# Designing a minibinder against a Lactobacillus RelE/ParE family toxin

The target is a type II toxin-antitoxin system RelE/ParE family toxin from Lactobacillus, or possibly one domain of it.

Target sequence: MQKYIIKVTPNVTIALKEIYQSILKVSQSHQTAQNYIKDLEQTMQALNYFPERYRKTPSGKYRRVNFKKYAIFYFIENDTVHIIDVILASSSTVFKY

Starting binder sequence: SEEEEKEEELEDLEYMIKTYEMFYQTLKEDIENGEGSEEDREFMEQMAKELEELKEEYYSLLQ

Here is the predicted structure of the unmutated complex.
Amino acid sequence: MQKYIIKVTPNVTIALKEIYQSILKVSQSHQTAQNYIKDLEQTMQALNYFPERYRKTPSGKYRRVNFKKYAIFYFIENDTVHIIDVILASSSTVFKY
Amino acid sequence: SEEEEKEEELEDLEYMIKTYEMFYQTLKEDIENGEGSEEDREFMEQMAKELEELKEEYYSLLQ
């Protein structure tokens, strides 16, 4: 079975930093925020195996996997999974995809 | 509504089960034709376990 290269956009890197700060603010714990981001990143890295398992978005252009309250949007191209956004699943921005 | 959320969840599970079965069958055929690696056999075993869990979740929702 094919393994994929995981690439993230600069937008995702920025989103991860903002999520870290959000969790830090609520939990008041660097360890909690660090563990949260670690688990979120592990969900993203797991897409190197069988990324086709998640159904395409309504636009037909992307796929979605959830981690807790966040939606992770990606697409598959050749040997690469391109992760392009991480947003709150409750956000109206979800409908863009 | 709760019924709409349940129906969407069932549809997602149906898609995932069908997709797992399709990829599992492909790996099985590759191995039977001598084209599979040891890593492919490990993936096939992992997929079978995950497929069983998906089916259990699916039938649990049908109750």
């Amino acid at each position: 079975m094919q393994k994929y290269i995981i690439k993230v956009t600069p937008n995702v890197t920025i989103a991860l930093k903002e999520i870290y700060q959000s969790i830090l603010k609520v939990s008041q714990s660097h360890q909690t925020a660090q563990n949260y981001i670690k688990d979120l990143e592990q969900t993203m890295q797991a897409l190197n195996y069988f990324p086709e398992r998640y159904r395409k978005t309504p636009s037909g252009k992307y796929r979605r996997v959830n981690f807790k309250k966040y939606a992770i949007f990606y697409f598959i191209e050749n040997d690469t999974v391109h992760i392009i956004d991480v947003i709150l699943a409750s956000s109206s921005t979800v409908f863009k995809y | 509504s709760e019924e709409e959320e349940k129906e969407e969840e069932l549809e997602d599970l149906e898609y995932m089960i069908k997709t797992y079965e399709m990829f599992y069958q492909t790996l099985k055929e590759d191995i039977e034709n001598g084209e599979g690696s040891e890593e492919d056999r490990e993936f096939m075993e992992q997929m079978a376990k995950e497929l069983e869990e998906l089916k259990e979740e699916y039938y649990s929702l049908l109750q």

Every structure and binding effect described here comes from computation, not experiment.

Variant 1. The swap Asp40→Glu, in the starting binder's second helix, is predicted to impair binding. Asp40 hydrogen-bonds to the backbone of target Met1, whereas Glu40 only grazes that residue, and binder Met47 also loses its contact with it. The charge is unchanged, so the extra methylene probably misplaces the carboxylate. The starting design remains the current lead.

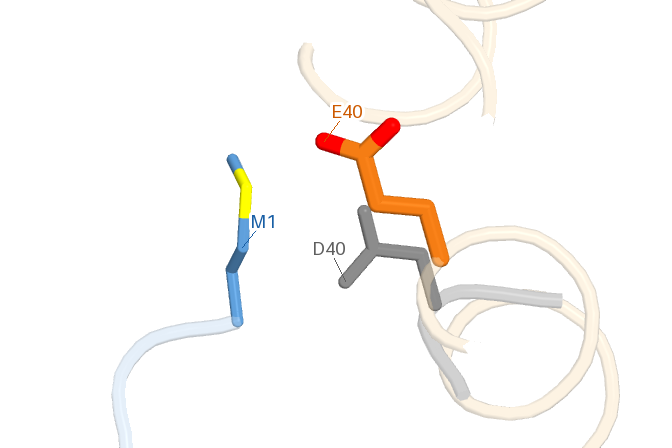
Asp40→Glu beside target Met1, with the old side chain gray, the new one orange and target residues blue. Dashes in these pictures mark polar contacts in a single prediction; the text goes by what most predictions agree on, which may be fewer bonds.

Variant 2. With Thr19→Leu in the first helix, the modelled interface deteriorates sharply. Thr19 rests against target Phe50, but the variant has no reliable placement on the target. Leucine is more hydrophobic, yet it may be too long for this space.

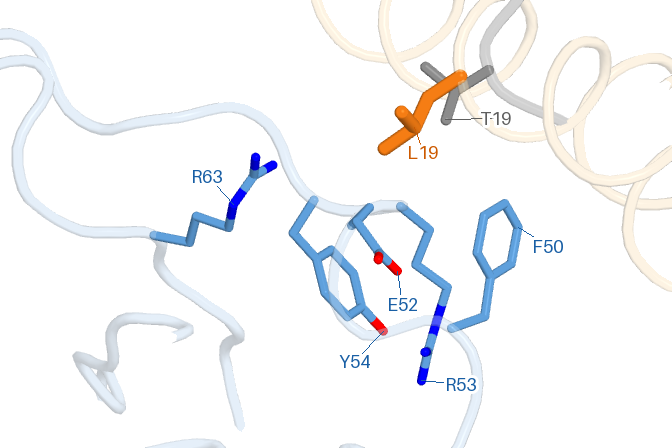
Thr19→Leu, overlaid on the earlier pose, with target Phe50, Glu52, Arg53, Tyr54 and Arg63.

Variant 3. Glu39→Tyr in the second helix leaves predicted binding about the same. Glu39 forms a salt bridge with target Lys3, while Tyr39 makes no lasting contact. That bridge apparently contributes little, as is common for ion pairs exposed to water. The swap is not kept.

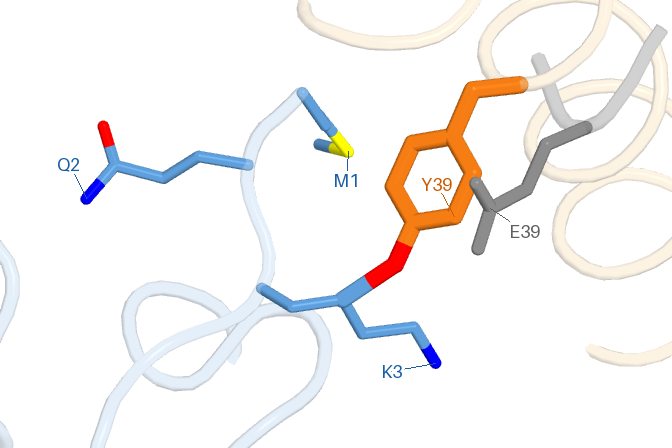
Glu39→Tyr with target Met1, Gln2 and Lys3.

Variant 4. Phe23→Leu in the first helix is predicted to diminish binding greatly. The phenylalanine lies against target Met1, Phe50 and Glu52, and with leucine the complex cannot be modelled with confidence. In this pose, and with these neighbours, a branched aliphatic group seems a poor substitute for the flat ring.

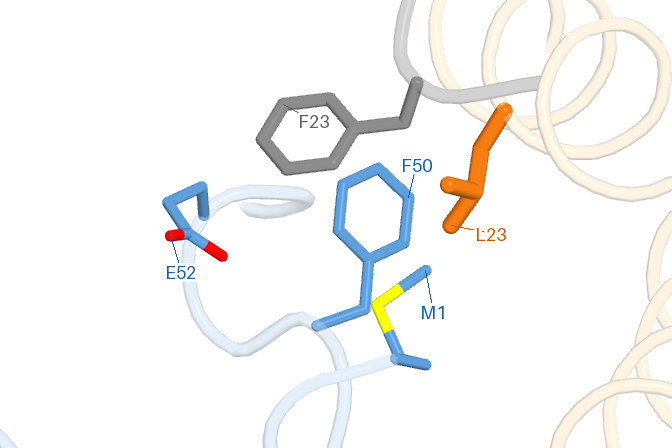
Phe23→Leu with target Met1, Phe50 and Glu52.

Variant 5. Glu39→Asp, Phe43→Trp, Gln46→Ser and Glu50→Leu, all in the second helix, are together predicted to impair binding severely. In the current lead, Glu39 pairs with target Lys3, and Phe43 nestles against target Met1, Lys3 and Tyr49. Gln46 also leans on that tyrosine, which Glu50 just brushes. No dependable pose emerges for the variant. The bulkier indole may crowd the site, but the four effects cannot be separated.

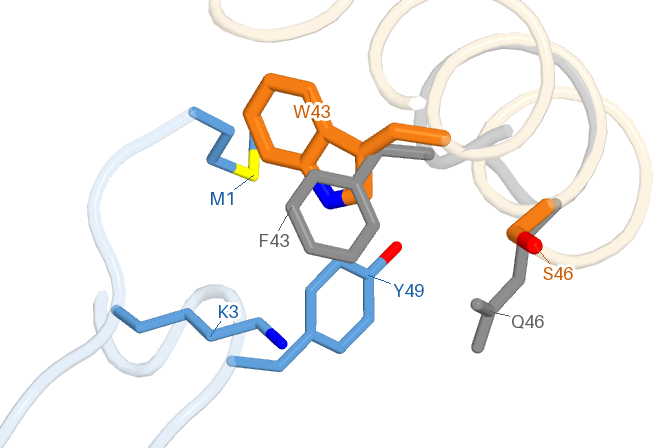
Phe43→Trp and Gln46→Ser, overlaid on the earlier pose, with target Met1, Lys3 and Tyr49.

Variant 6. Under Glu11→Asp, Met16→Leu, Phe43→Gln and Glu50→Asp, the modelled interface deteriorates badly. The binding mode becomes uncertain, leaving no clear successor to Glu11's salt bridge with target Arg55 or Met16's contact with target Tyr54. Trading the Phe43 ring for a polar amide is a plausible cause, though it is not tested alone.

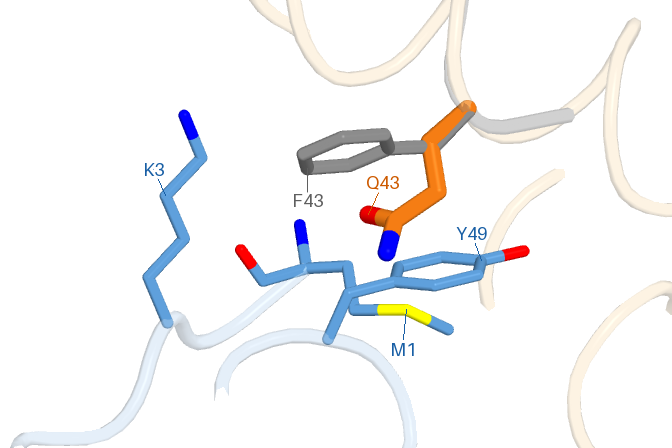
Phe43→Gln, overlaid on the earlier pose, with target Met1, Lys3 and Tyr49.

Variant 7. Met22→Lys in the first helix is predicted to improve binding. Neither side chain keeps a contact with the target, so contacts do not explain the gain. Lysine may simply suit the surface of an acidic helical binder. This variant becomes the current lead.

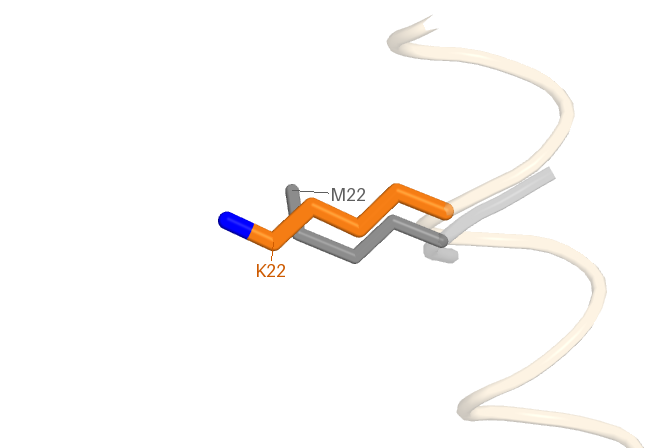
Met22→Lys, with no target residue near enough to draw.

Variant 8. Met16→Asn, Tyr20→His, Phe23→Gly and Asp30→Leu, all in the first helix, are together predicted to boost binding greatly. Asn16 retains methionine's contact with target Tyr54 and adds a hydrogen bond to the backbone of target Arg55. Where Tyr20 met target Phe50 and Arg53, His20 lies against Arg53 and Tyr54. Gly23 gives up the ring's contacts and only skims target Phe50, while position 30 stays out of contact.

The pose also shifts. Binder Thr19 reaches target Arg53, binder Phe43 gains target Phe50, and binder Asp40 trades its hydrogen bond to target Met1 for one to Tyr49. Binder Tyr15 loses hydrogen bonds to the target's Glu52 backbone and Arg63. Smaller side chains may let the helices settle differently, which could explain why Phe23 is dispensable here but not in variant 4. No single swap can take the credit, and all four enter the current lead.

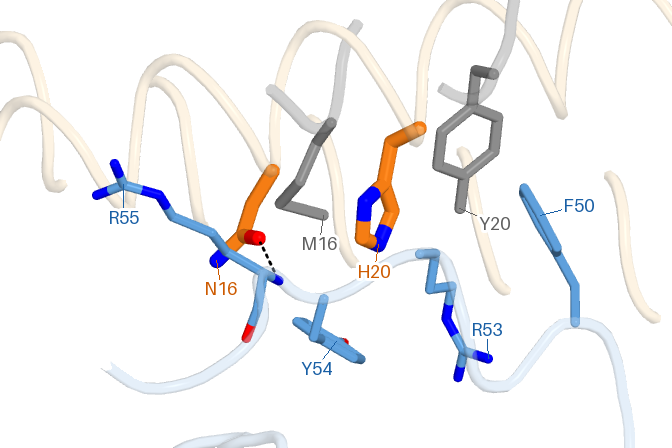
Met16→Asn and Tyr20→His with target Phe50, Arg53, Tyr54 and Arg55.

Variant 9. Combining Glu8→Val, Glu11→Phe, Tyr15→Asn and Gln46→Arg is predicted to diminish binding sharply. In the current lead, both glutamates lightly touch target Arg55, Tyr15 lies along target Tyr54 and Arg55, and Gln46 meets target Ala46. The variant finds no convincing pose. Removing a ring and two negative charges near one arginine could be responsible.

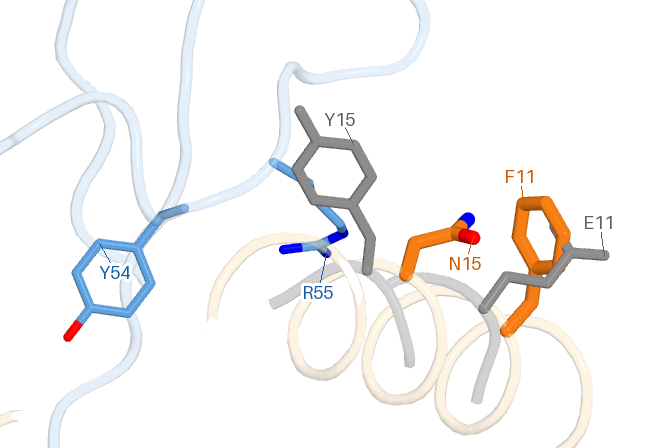
Tyr15→Asn and Glu11→Phe with target Tyr54 and Arg55.

Variant 10. After Thr26→Ile in the first helix, the modelled interface is essentially unchanged. Neither residue engages the target, so the added hydrophobic surface presumably has no partner. Thr26 stays.

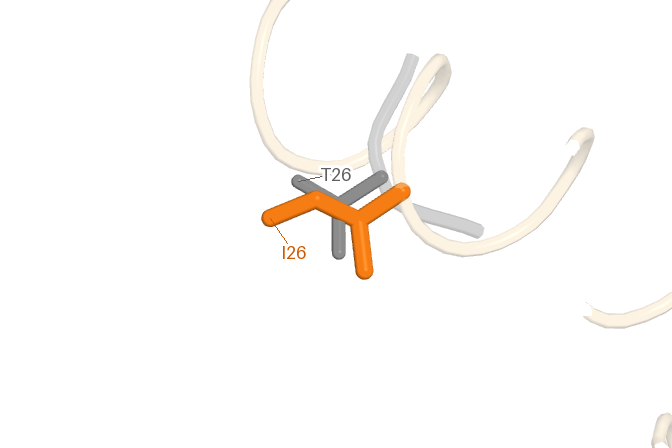
Thr26→Ile, with no target residue close by.

Variant 11. Phe43→Met, Gln46→Ile, Glu50→Asp and Ser60→Ala in the second helix are predicted to impair binding. Met43 keeps target Tyr49 and Arg53 but loses Phe50, and Ile46 lets go of target Ala46. In the current lead, Glu50 makes a salt bridge to target Arg53 and a hydrogen bond to Tyr54; the shorter Asp50 hardly reaches either. Position 60 remains out of contact. Binder Met47 also loses target Arg53, and a new contact between binder Glu39 and target Lys3 evidently does not compensate.

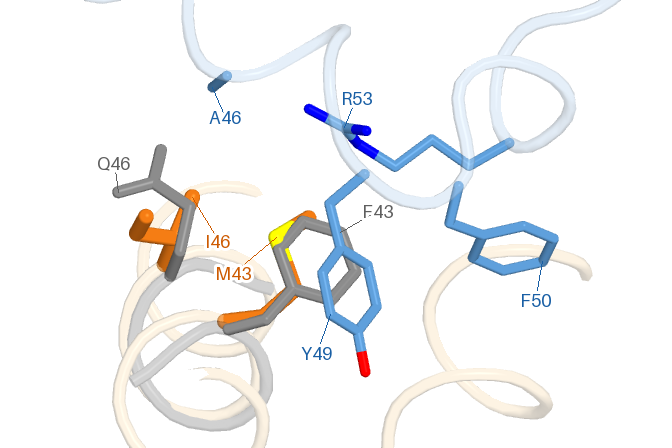
Phe43→Met and Gln46→Ile with target Ala46, Tyr49, Phe50 and Arg53.

Variant 12. Glu42→Lys in the second helix makes little difference to predicted binding. Binder Glu39 gains some packing against target Lys3, but position 42 has no stable partner with either charge, which probably explains the tolerance. The swap is not carried forward.

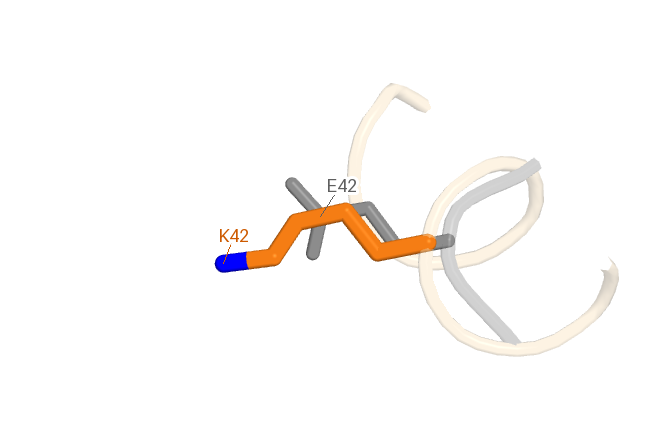
Glu42→Lys, with no target residue within drawing range.

Variant 13. With Tyr15→Arg in the first helix, the modelled interface deteriorates greatly. Arg15 still touches target Arg55, but brings a like charge close to it and loses tyrosine's contact with target Tyr54. Elsewhere, binder His20 gains a hydrogen bond to the backbone of target Arg53, while binder Met47 loses that residue. Repulsion and lost aromatic packing probably both contribute.

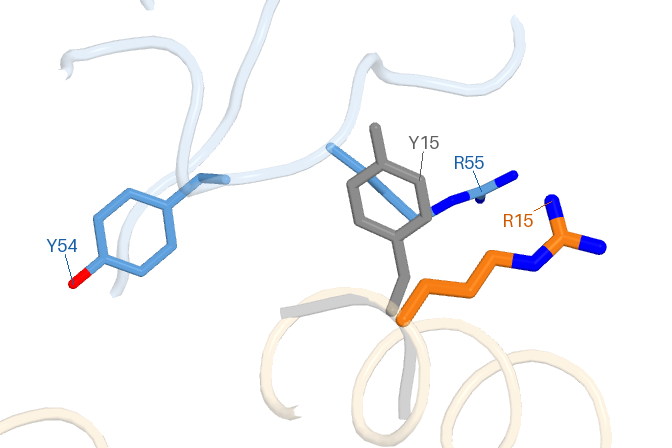
Tyr15→Arg with target Tyr54 and Arg55.

Variant 14. The set Glu11→Pro, His20→Trp, Leu27→Glu and Glu50→Arg is predicted to impair binding heavily. No trustworthy pose remains, and each swap carries a risk. Proline can disrupt the first helix, and tryptophan may overfill His20's place by target Arg53 and Tyr54. Glu27 puts a charge where leucine meets target Met1 and Tyr49, and Arg50 replaces attraction to target Arg53 with potential repulsion.

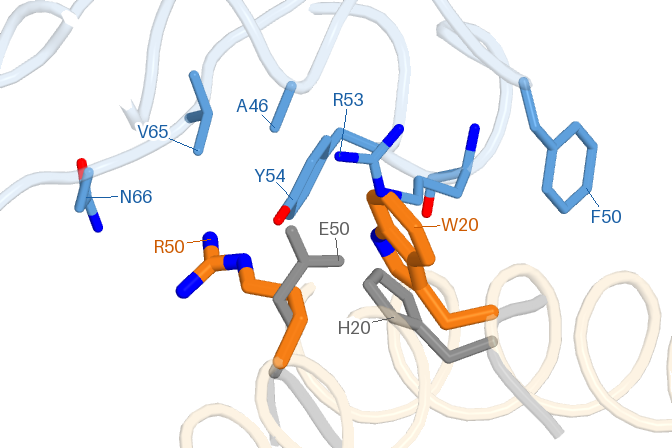
His20→Trp and Glu50→Arg, overlaid on the earlier pose, with target Ala46, Phe50, Arg53, Tyr54, Val65 and Asn66.

Variant 15. His20→Lys, Asp40→Met, Phe43→Trp and Glu50→Leu are predicted to diminish binding steeply. The binder moves to a different pose. Lys20 pairs with target Asp85, Leu50 touches target Lys96, and Met40 has no regular partner. Trp43 lies against target Thr9, Ile84 and Tyr97 and hydrogen-bonds to target Asn11. These contacts apparently cannot replace the old ones around target Tyr49, Phe50, Arg53 and Tyr54.

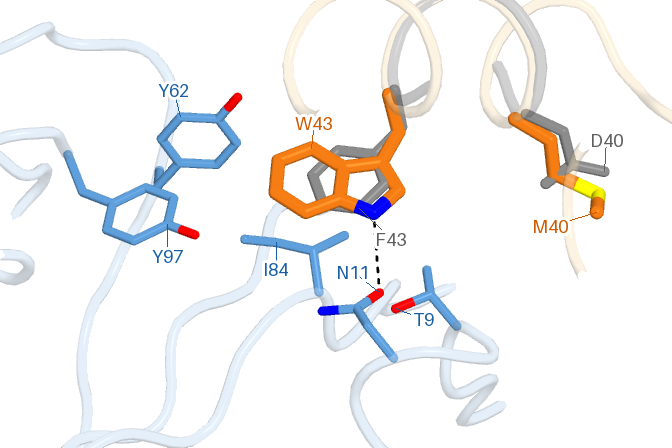
Phe43→Trp and Asp40→Met, with the old binder overlaid on the new pose, beside target Thr9, Asn11, Tyr62, Ile84 and Tyr97.

Variant 16. Given His20→Thr, Phe43→Met, Gln46→Ile and Glu50→Asp, the modelled interface deteriorates greatly. Thr20 loses target Tyr54 and scarcely meets Arg53. Met43 touches target Ala46 and Tyr49 but leaves Phe50 and Arg53, while Ile46 only brushes target Gln42 and Ala46. Asp50 hydrogen-bonds to target Tyr54 but lacks the salt bridge. Target Tyr49 loses its hydrogen bond to binder Asp40, though it gains one to the binder's Gly23 backbone and draws binder Met47 away from target Phe50. Variant 11 shares three of these swaps and suffers less, which points to His20, although the two also differ at position 60.

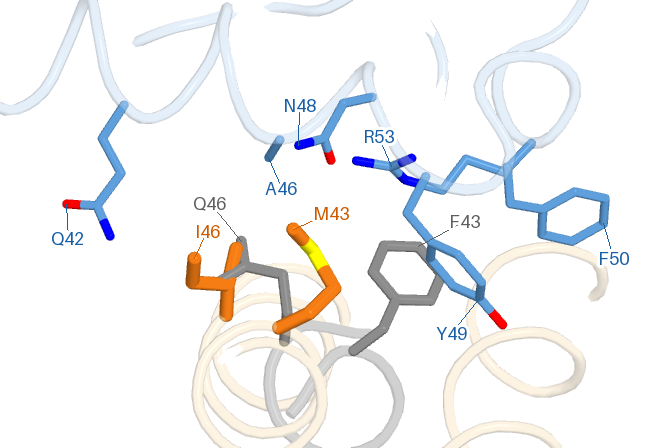
Phe43→Met and Gln46→Ile with target Gln42, Ala46, Asn48, Tyr49, Phe50 and Arg53.

The best design overall is variant 8, carrying Met16→Asn, Tyr20→His, Met22→Lys, Phe23→Gly and Asp30→Leu. Its interface is modelled with confidence, and it is predicted to bind far better than the starting design.

Final binder sequence: SEEEEKEEELEDLEYNIKTHEKGYQTLKELIENGEGSEEDREFMEQMAKELEELKEEYYSLLQ

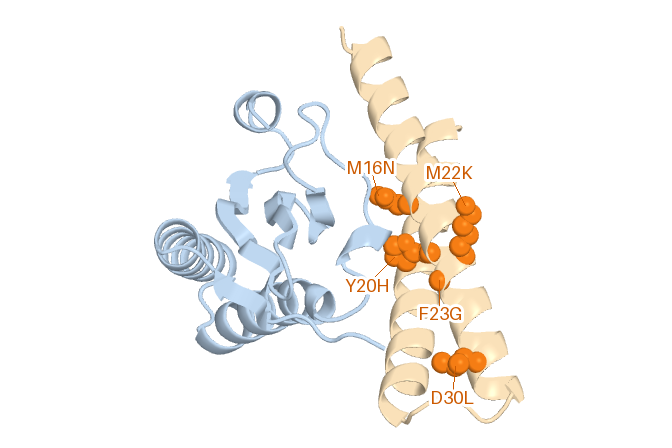
The final complex, with the target pale blue, the binder pale orange and side chains that differ from the start as orange spheres.

The predictions favor a binder that covers target Tyr49, Phe50, Arg53, Tyr54 and Arg55. On the binder's first helix, they favor acidic Asp12 and aromatic Tyr15 beside target Arg55, with Asn16 bonding to its backbone. Compact Thr19 and the modest ring of His20 meet target Arg53, and Leu27 gives nonpolar cover to target Met1 and Tyr49. On the second helix, they favor short, acidic Asp40 by target Tyr49, hydrophobic Phe43 and Met47 against target Phe50 and Arg53, and a Glu50 long enough to reach both Arg53 and Tyr54. Several of these preferences rest on grouped swaps, or on contacts alone for Asp12 and Met47.

The predictions also favor Lys22, and Gly23 in the company of its accompanying swaps, while binder positions 26, 39 and 42 tolerate the changes tried. They argue against positive charge facing the target's arginines, extra bulk at binder position 19, and combinations that replace the binder's His20 or Phe43 or shorten its Glu50.